# Tuning a minibinder against MhqR

Our target is the HTH-type transcriptional regulator MhqR, from Pseudomonadota.

Target sequence: MERIDTCLIALRRILRATDTYARDLAQSAGLTAVQFRVLQLIAERGRCTATEISHRMIVSQATVTALVDKLVKKGLVVREKSDTDRRQTNIILTEHGRATVDNAPDALQQQFVARFEALEDWEQSMIVASLERVATMLNAANLDASPVLDSREFRNGV

Starting binder: SDEEFDREMDRALLAYERIKAAVFRLARELGKSPAWAIRMLAGPRARLDRQVRDINERERRASQ

Computed backbone of the complex, before any changes:
Amino acid sequence: MERIDTCLIALRRILRATDTYARDLAQSAGLTAVQFRVLQLIAERGRCTATEISHRMIVSQATVTALVDKLVKKGLVVREKSDTDRRQTNIILTEHGRATVDNAPDALQQQFVARFEALEDWEQSMIVASLERVATMLNAANLDASPVLDSREFRNGV
Amino acid sequence: SDEEFDREMDRALLAYERIKAAVFRLARELGKSPAWAIRMLAGPRARLDRQVRDINERERRASQ
């Protein structure tokens, strides 16, 4: 097997591992993947309307209501009538909801960090250099690598 | 039950997510706008809405 084949297999395995990240976060929070995504959307500003969630997820407000009801039942959000438009209801992140989003770190990510920090300096340097070189080859060096997803990423559904 | 409700809702929404991803991928391949993709989702969205309504009604009856 050529070195390029081994490299591509390793890269695909890494990409697959990162694809499960969102599901792992949701599971650690005791939520379904979609419920956790809704919670994350609300957490971006601490509050949203059902209309905003409906538009960002491309689902009906009835569907948003069903998802939000579950989050309310779990004490992660509350509903509050809007002061500026009494027909609008704000969905507001609770302190428990904030903690859930902030404390639902991927266990895999935490284990990876611990394993990486335990490596010798030369091995850490080798891994970083290799990953930076691969990112450059893929024209990915300037991509935003933040772990926080935004509405544009959710809307693309990939 | 809460577990059955979550399972049915999750199944319906994950299926919709797959359709949504496929439609947006097709839009990119064909050079279509995001607005085009949203229009193509009208049927799948209506089906999801019916599924969600049915799931909610069954859970309400099971809770009585």

Every structure and binding outcome we discuss is a computer prediction, and none has been measured in an experiment.

## 1. Binder positions 10 and 56

We begin with D10->F + N56->V, which is predicted to be very harmful. In the starting binder, D10 on helix 1 rests against target T32, while N56 on helix 2 grazes target A66. With both made hydrophobic, the binder cannot be placed reliably. A phenyl ring may be too bulky beside that threonine, though we cannot separate the two edits.

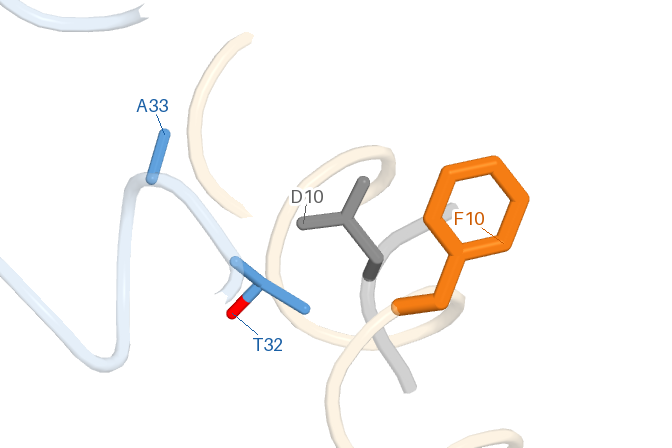
D10->F beside target T32 and A33, overlaid on the earlier pose, with the old side chain gray, the new one orange and the target blue. Each close-up shows one of several predicted models, with close polar atoms joined by dashes; the description keeps to bonds found in a majority of the models.

## 2. Binder positions 10 and 17

With D10->T + E17->H, predicted binding is much weaker. Binder D10 lies against target T32, and E17, further along helix 1, only brushes target G157. The variant has no dependable bound arrangement. Notice that threonine is small, so bulk at position 10 cannot explain both results. Losing negative charge may matter too.

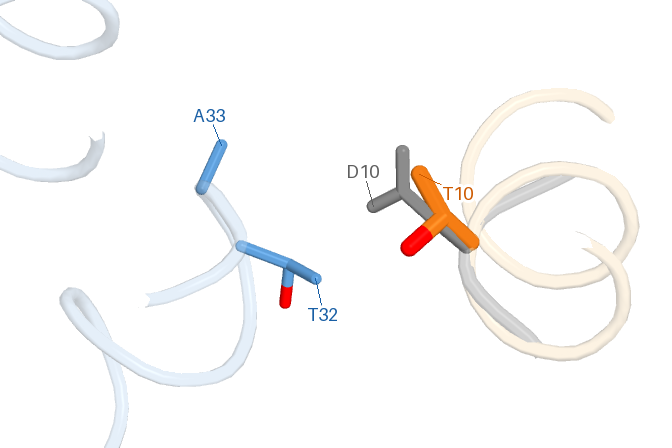
D10->T on the earlier pose, near target T32 and A33.

## 3. Binder positions 24 and 38

F24->A + I38->E is computed to be unfavorable. Binder F24 on helix 1 presses against target I58, which binder I38 on helix 2 also touches lightly. Neither replacement holds a lasting contact. Shrinking one hydrophobic neighbor and charging the other probably leaves the target's isoleucine less well covered.

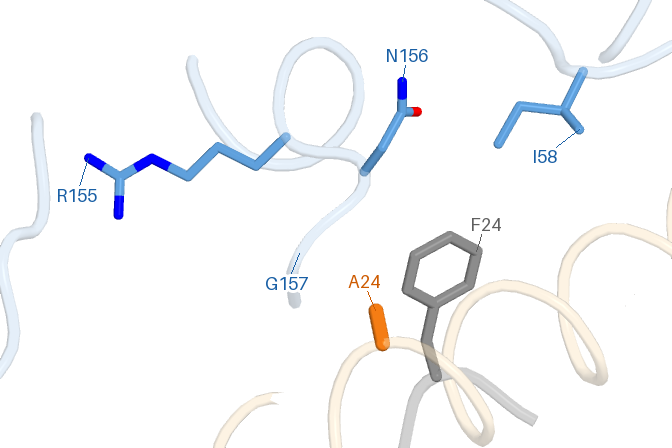
F24->A with target I58, R155, N156 and G157.

## 4. Binder positions 6 and 52

Next, D6->V + V52->I is predicted to impair binding severely. Binder D6 on helix 1 forms a hydrogen bond with target Q35 and a salt bridge with target K70, while V52 on helix 2 meets target T63. The variant's placement is uncertain. Valine's side chain can make neither polar interaction, a plausible cause, although the larger isoleucine may contribute.

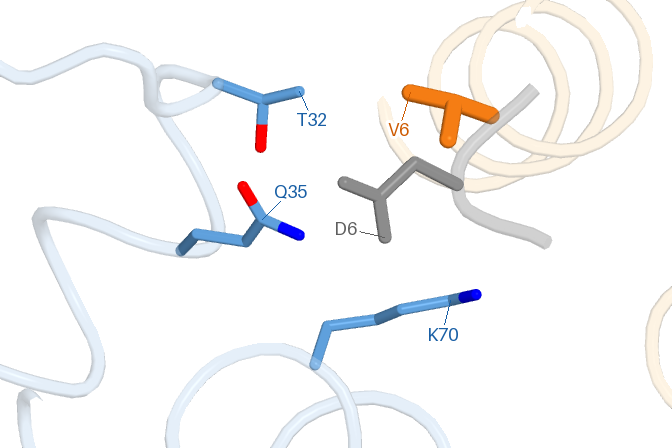
D6->V among target T32, Q35 and K70.

## 5. Binder positions 5 and 41

F5->Y + L41->D is computed to be strongly unfavorable. Binder F5 on helix 1 leans on target K70, and L41 on helix 2 lies against target I58. After the edits, no trustworthy complex emerges. Putting a carboxylate against a hydrocarbon side chain is likely costly, but we cannot rule out an effect of the tyrosine's hydroxyl.

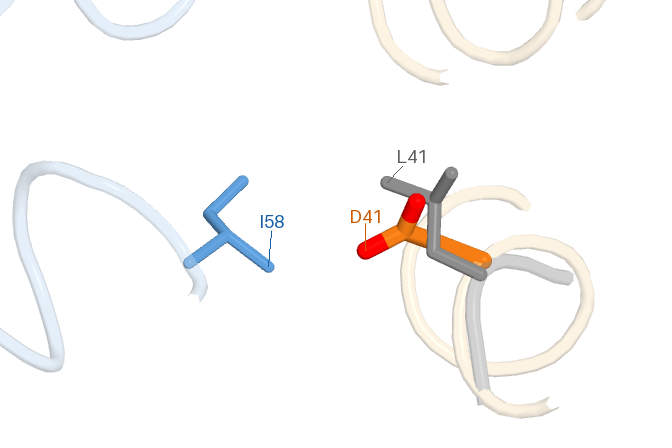
L41->D superimposed on the earlier pose, beside target I58.

## 6. Binder positions 6 and 10

For D6->E + D10->K, predicted binding is far weaker. We have no reliable new contacts, so let's reason from the old ones. Glutamate keeps the charge of binder D6 but may overshoot target Q35 and K70. Lysine reverses the charge next to target T32. The starting sequence is still our working design.

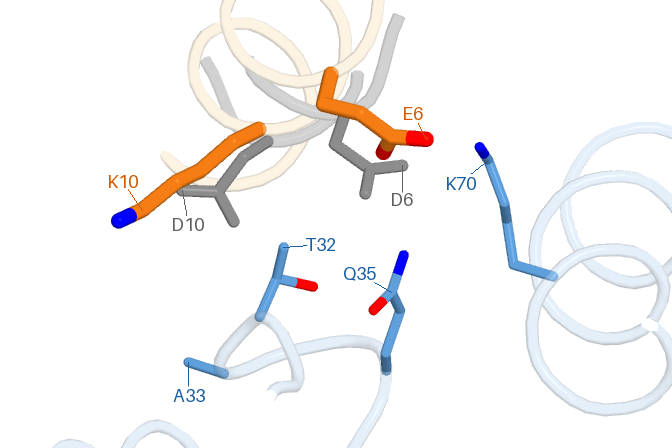
D6->E + D10->K on the earlier pose, with target T32, A33, Q35 and K70.

## 7. Binder positions 10 and 34

D10->E + P34->E is predicted to improve binding. Where binder D10 simply rests on target T32, the longer E10 also hydrogen-bonds to it and to the backbone of target A33 and V34. Those residues begin a helix, where exposed amide groups generally welcome a carboxylate.

On binder helix 2, E34 replaces a proline with no regular partner and forms a salt bridge with target R155. Either edit could supply the gain, and both enter the working design.

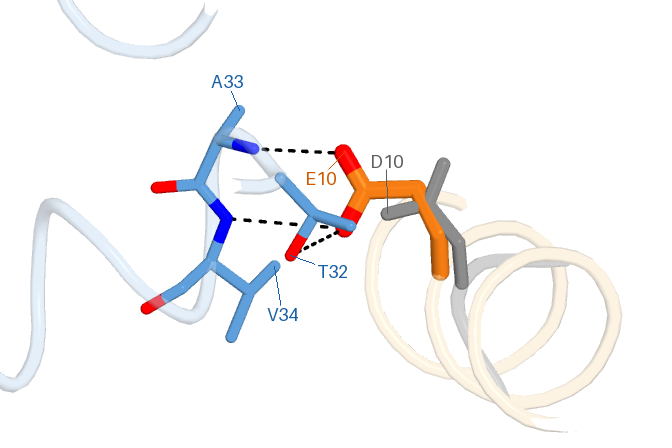
D10->E next to target T32, A33 and V34.

## 8. Binder positions 13 and 17

L13->Y + E17->N is predicted to be very harmful. In the working design, L13 on helix 1 nestles against target V34 and L67, and E17 pairs with target R37. In the variant, Y13 instead meets target V59 and hydrogen-bonds to target S60, while N17 bonds to target N156.

So why don't the new bonds help? The binder shifts, losing E10's hydrogen bond to target T32, L41's contact with target I58 and R45's bond to the target V59 backbone. Tyrosine may not fit where leucine sits.

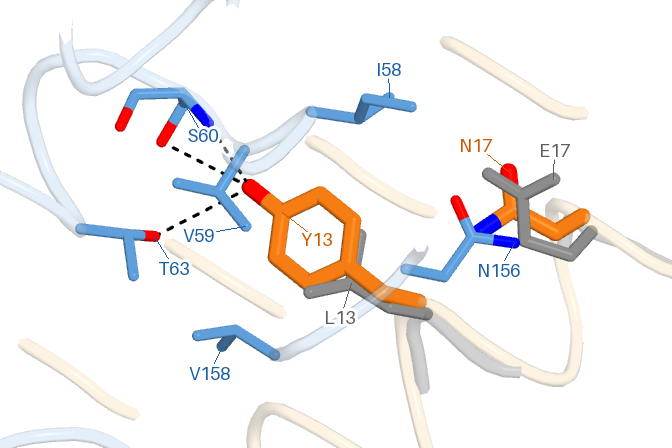
L13->Y + E17->N near target V59, S60 and N156, with the old binder overlaid on the new pose.

## 9. Binder positions 5 and 20

F5->V + K20->I is predicted to be harmless, with no clear gain. The smaller binder V5 scarcely reaches target K70. Also on helix 1, I20 gives up lysine's hydrogen bond to the target M57 backbone, stays against target I58 and adds target F154.

Elsewhere, binder D49 gains a hydrogen bond to target T63, and binder E59 replaces D2 as a salt-bridge partner of target K70, but binder Y16 and L41 lose their packing against target I58. These trades seem to cancel, and we keep neither edit.

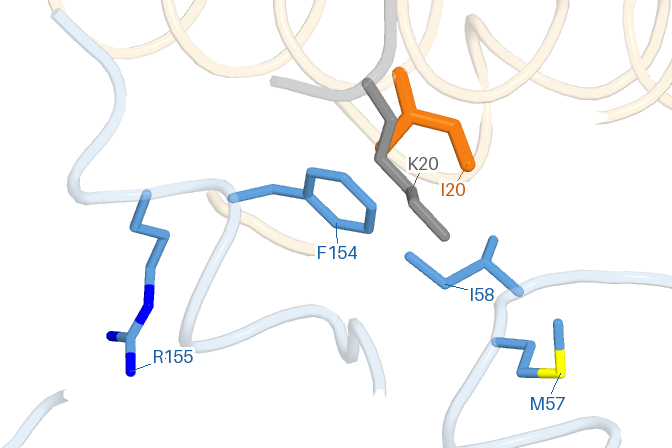
K20->I with target M57, I58, F154 and R155.

## 10. Binder positions 10 and 21

E10->K + A21->E is predicted to impair binding greatly. Binder E10 bonds to the start of a target helix, and A21 on helix 1 sits close against target G157. The variant finds no convincing placement. Lysine cannot accept hydrogen bonds from backbone amides, and glutamate may crowd the alanine's space, so both edits are suspects.

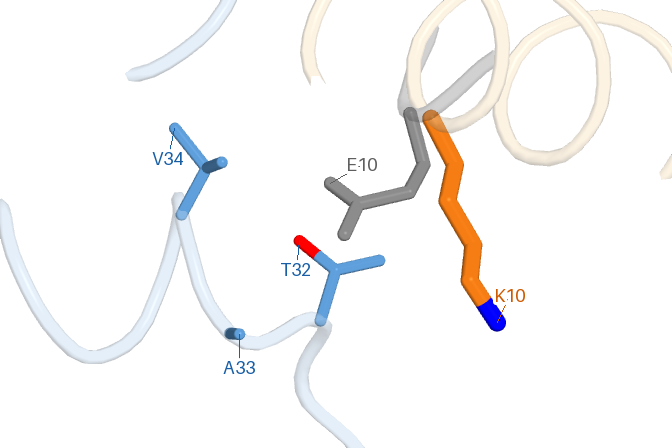
E10->K beside target T32, A33 and V34.

## 11. Binder positions 56 and 59

With N56->V + E59->D, predicted binding is stronger. Both positions lie late in binder helix 2. Before and after, residue 56 only skims target A66 and residue 59 has no persistent partner, so local contacts don't explain the gain. Further away, binder M9 settles against target L67, while binder R45 loses its bond to the target V59 backbone. We carry both edits forward.

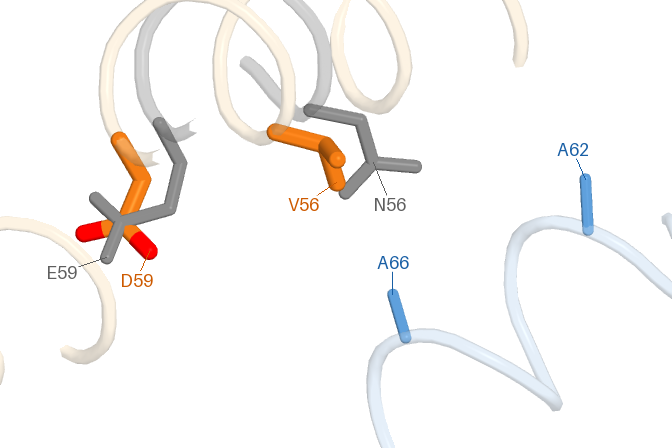
N56->V + E59->D with target A62 and A66.

## 12. Binder positions 10 and 13

E10->Q + L13->M is computed to be roughly neutral. Binder Q10 keeps only the hydrogen bond to the target V34 backbone, dropping glutamate's contacts with target T32 and A33. Binder M13 stays on target V34 but leaves target L67. An uncharged acceptor and a flexible hydrophobic chain appear to be adequate substitutes. The working design stays as it is.

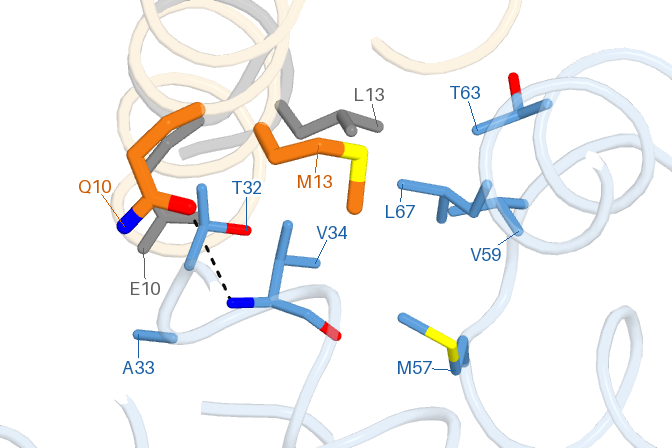
E10->Q + L13->M near target T32, A33, V34 and L67.

## 13. Binder positions 16 and 20

Predicted binding is much weaker with Y16->W + K20->E. On binder helix 1, Y16 hydrogen-bonds to the target I58 backbone and covers target I58 and V59, while K20 bonds to the target M57 backbone. The variant cannot be positioned with confidence. Tryptophan lacks tyrosine's hydroxyl, and a carboxylate cannot donate to a backbone carbonyl, so both bonds may be lost.

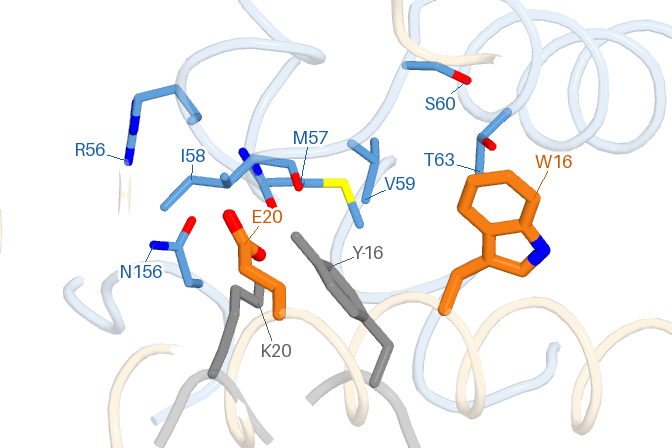
Y16->W + K20->E on the earlier pose, around target M57, I58 and V59.

## 14. Binder positions 10 and 14

E10->D + L14->Q leaves predicted binding about the same. Binder D10 rests on target T32 without glutamate's hydrogen bonds, and position 14 on helix 1 trades a faint touch on target V34 for one on target A33. This cautions us against crediting E10 alone for variant 7, although Q14 could be masking a loss. Neither edit is retained here.

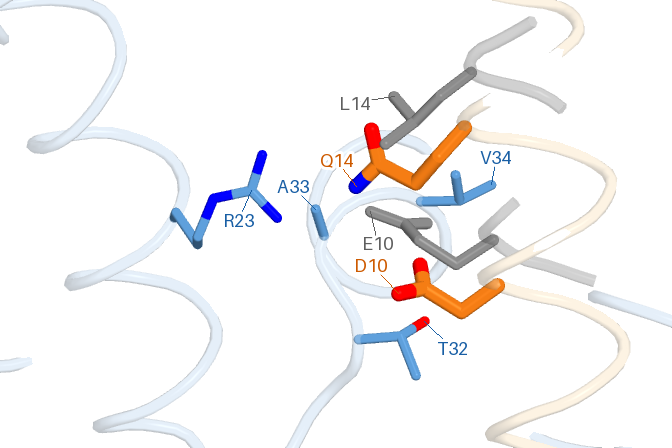
E10->D + L14->Q with target R23, T32, A33 and V34.

## 15. Binder positions 14 and 17

L14->Q + E17->L is predicted to be helpful. Binder Q14 brushes target A33 as well as V34. Binder E17 has no stable partner in the current working design, and its replacement just reaches target V34.

Such light touches explain little, so the effect may be indirect. Binder D6 gains a salt bridge to target K74 and binder K20 meets target V158, although binder L41 loses its packing against target I58. Both edits join the working design.

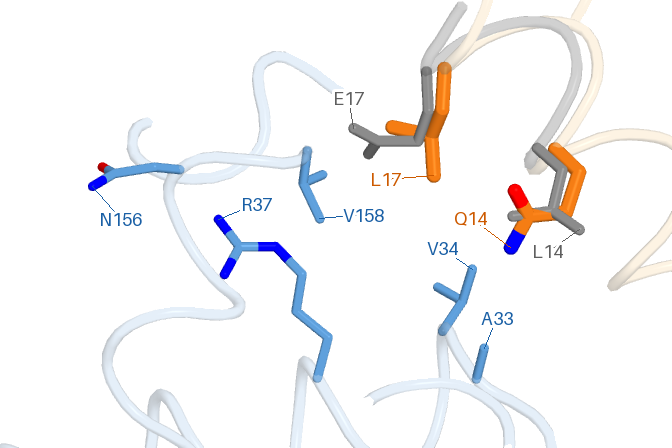
L14->Q + E17->L near target A33, V34, R37 and V158.

## 16. Binder positions 20 and 49

K20->R + D49->E is computed to be highly unfavorable. Binder K20 hydrogen-bonds to the backbone of target M57 and V158, and D49 on helix 2 bonds to target S60. Both edits preserve charge, yet the variant has no well-defined place on the target. At one or both positions, length and shape probably matter as well as charge.

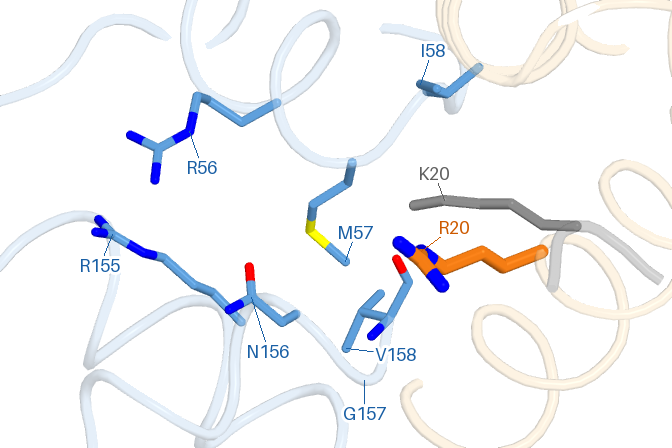
K20->R overlaid on the earlier pose, near target M57, I58 and V158.

## What the predictions favor

The best design overall is variant 15, carrying D10->E + L14->Q + E17->L + P34->E + N56->V + E59->D. Its predicted binding is far stronger than the starting binder's, and its interface is modelled with confidence.

Final binder: SDEEFDREMERALQAYLRIKAAVFRLARELGKSEAWAIRMLAGPRARLDRQVRDIVERDRRASQ

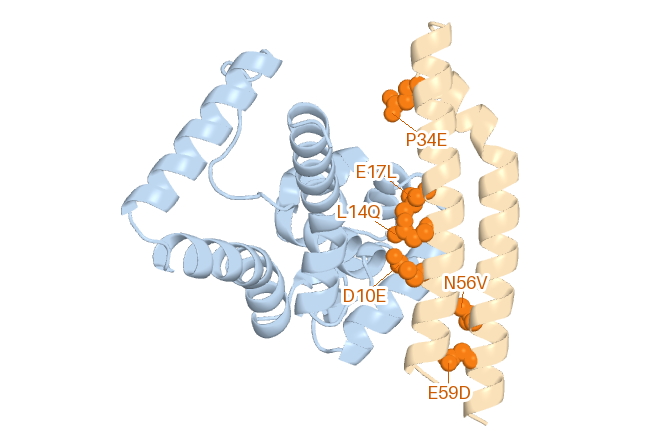
The final complex, with the target pale blue, the binder pale orange and side chains that differ from the start as orange spheres.

So what does MhqR want? Our edits all come in pairs, so lessons about single positions are inferences.

First, the predictions favor acids early in binder helix 1: D2 and D6 face the patch of target K70, K73 and K74. Binder position 10, beside target T32, accommodates glutamate, glutamine or aspartate, while variants with lysine, phenylalanine or threonine there fare badly.

Second, they favor hydrophobic cover. Binder M9 and L13 serve the target V34 and L67 patch, binder F24 and I38 cover target I58, and binder V52 meets target T63.

Third, they favor well-fitted hydrogen bonds, from binder Y16 and K20 to the backbone around target I58 and from binder D49 to target S60. Position 20 can also trade its bond for isoleucine's packing, at least alongside F5->V.

What should we avoid? The predictions argue against acids facing target I58, tyrosine at binder position 13, and assuming that a same-charge swap at binder 6, 20 or 49 is safe. They favor preserving this core and exploring its edges, where most of the retained edits lie.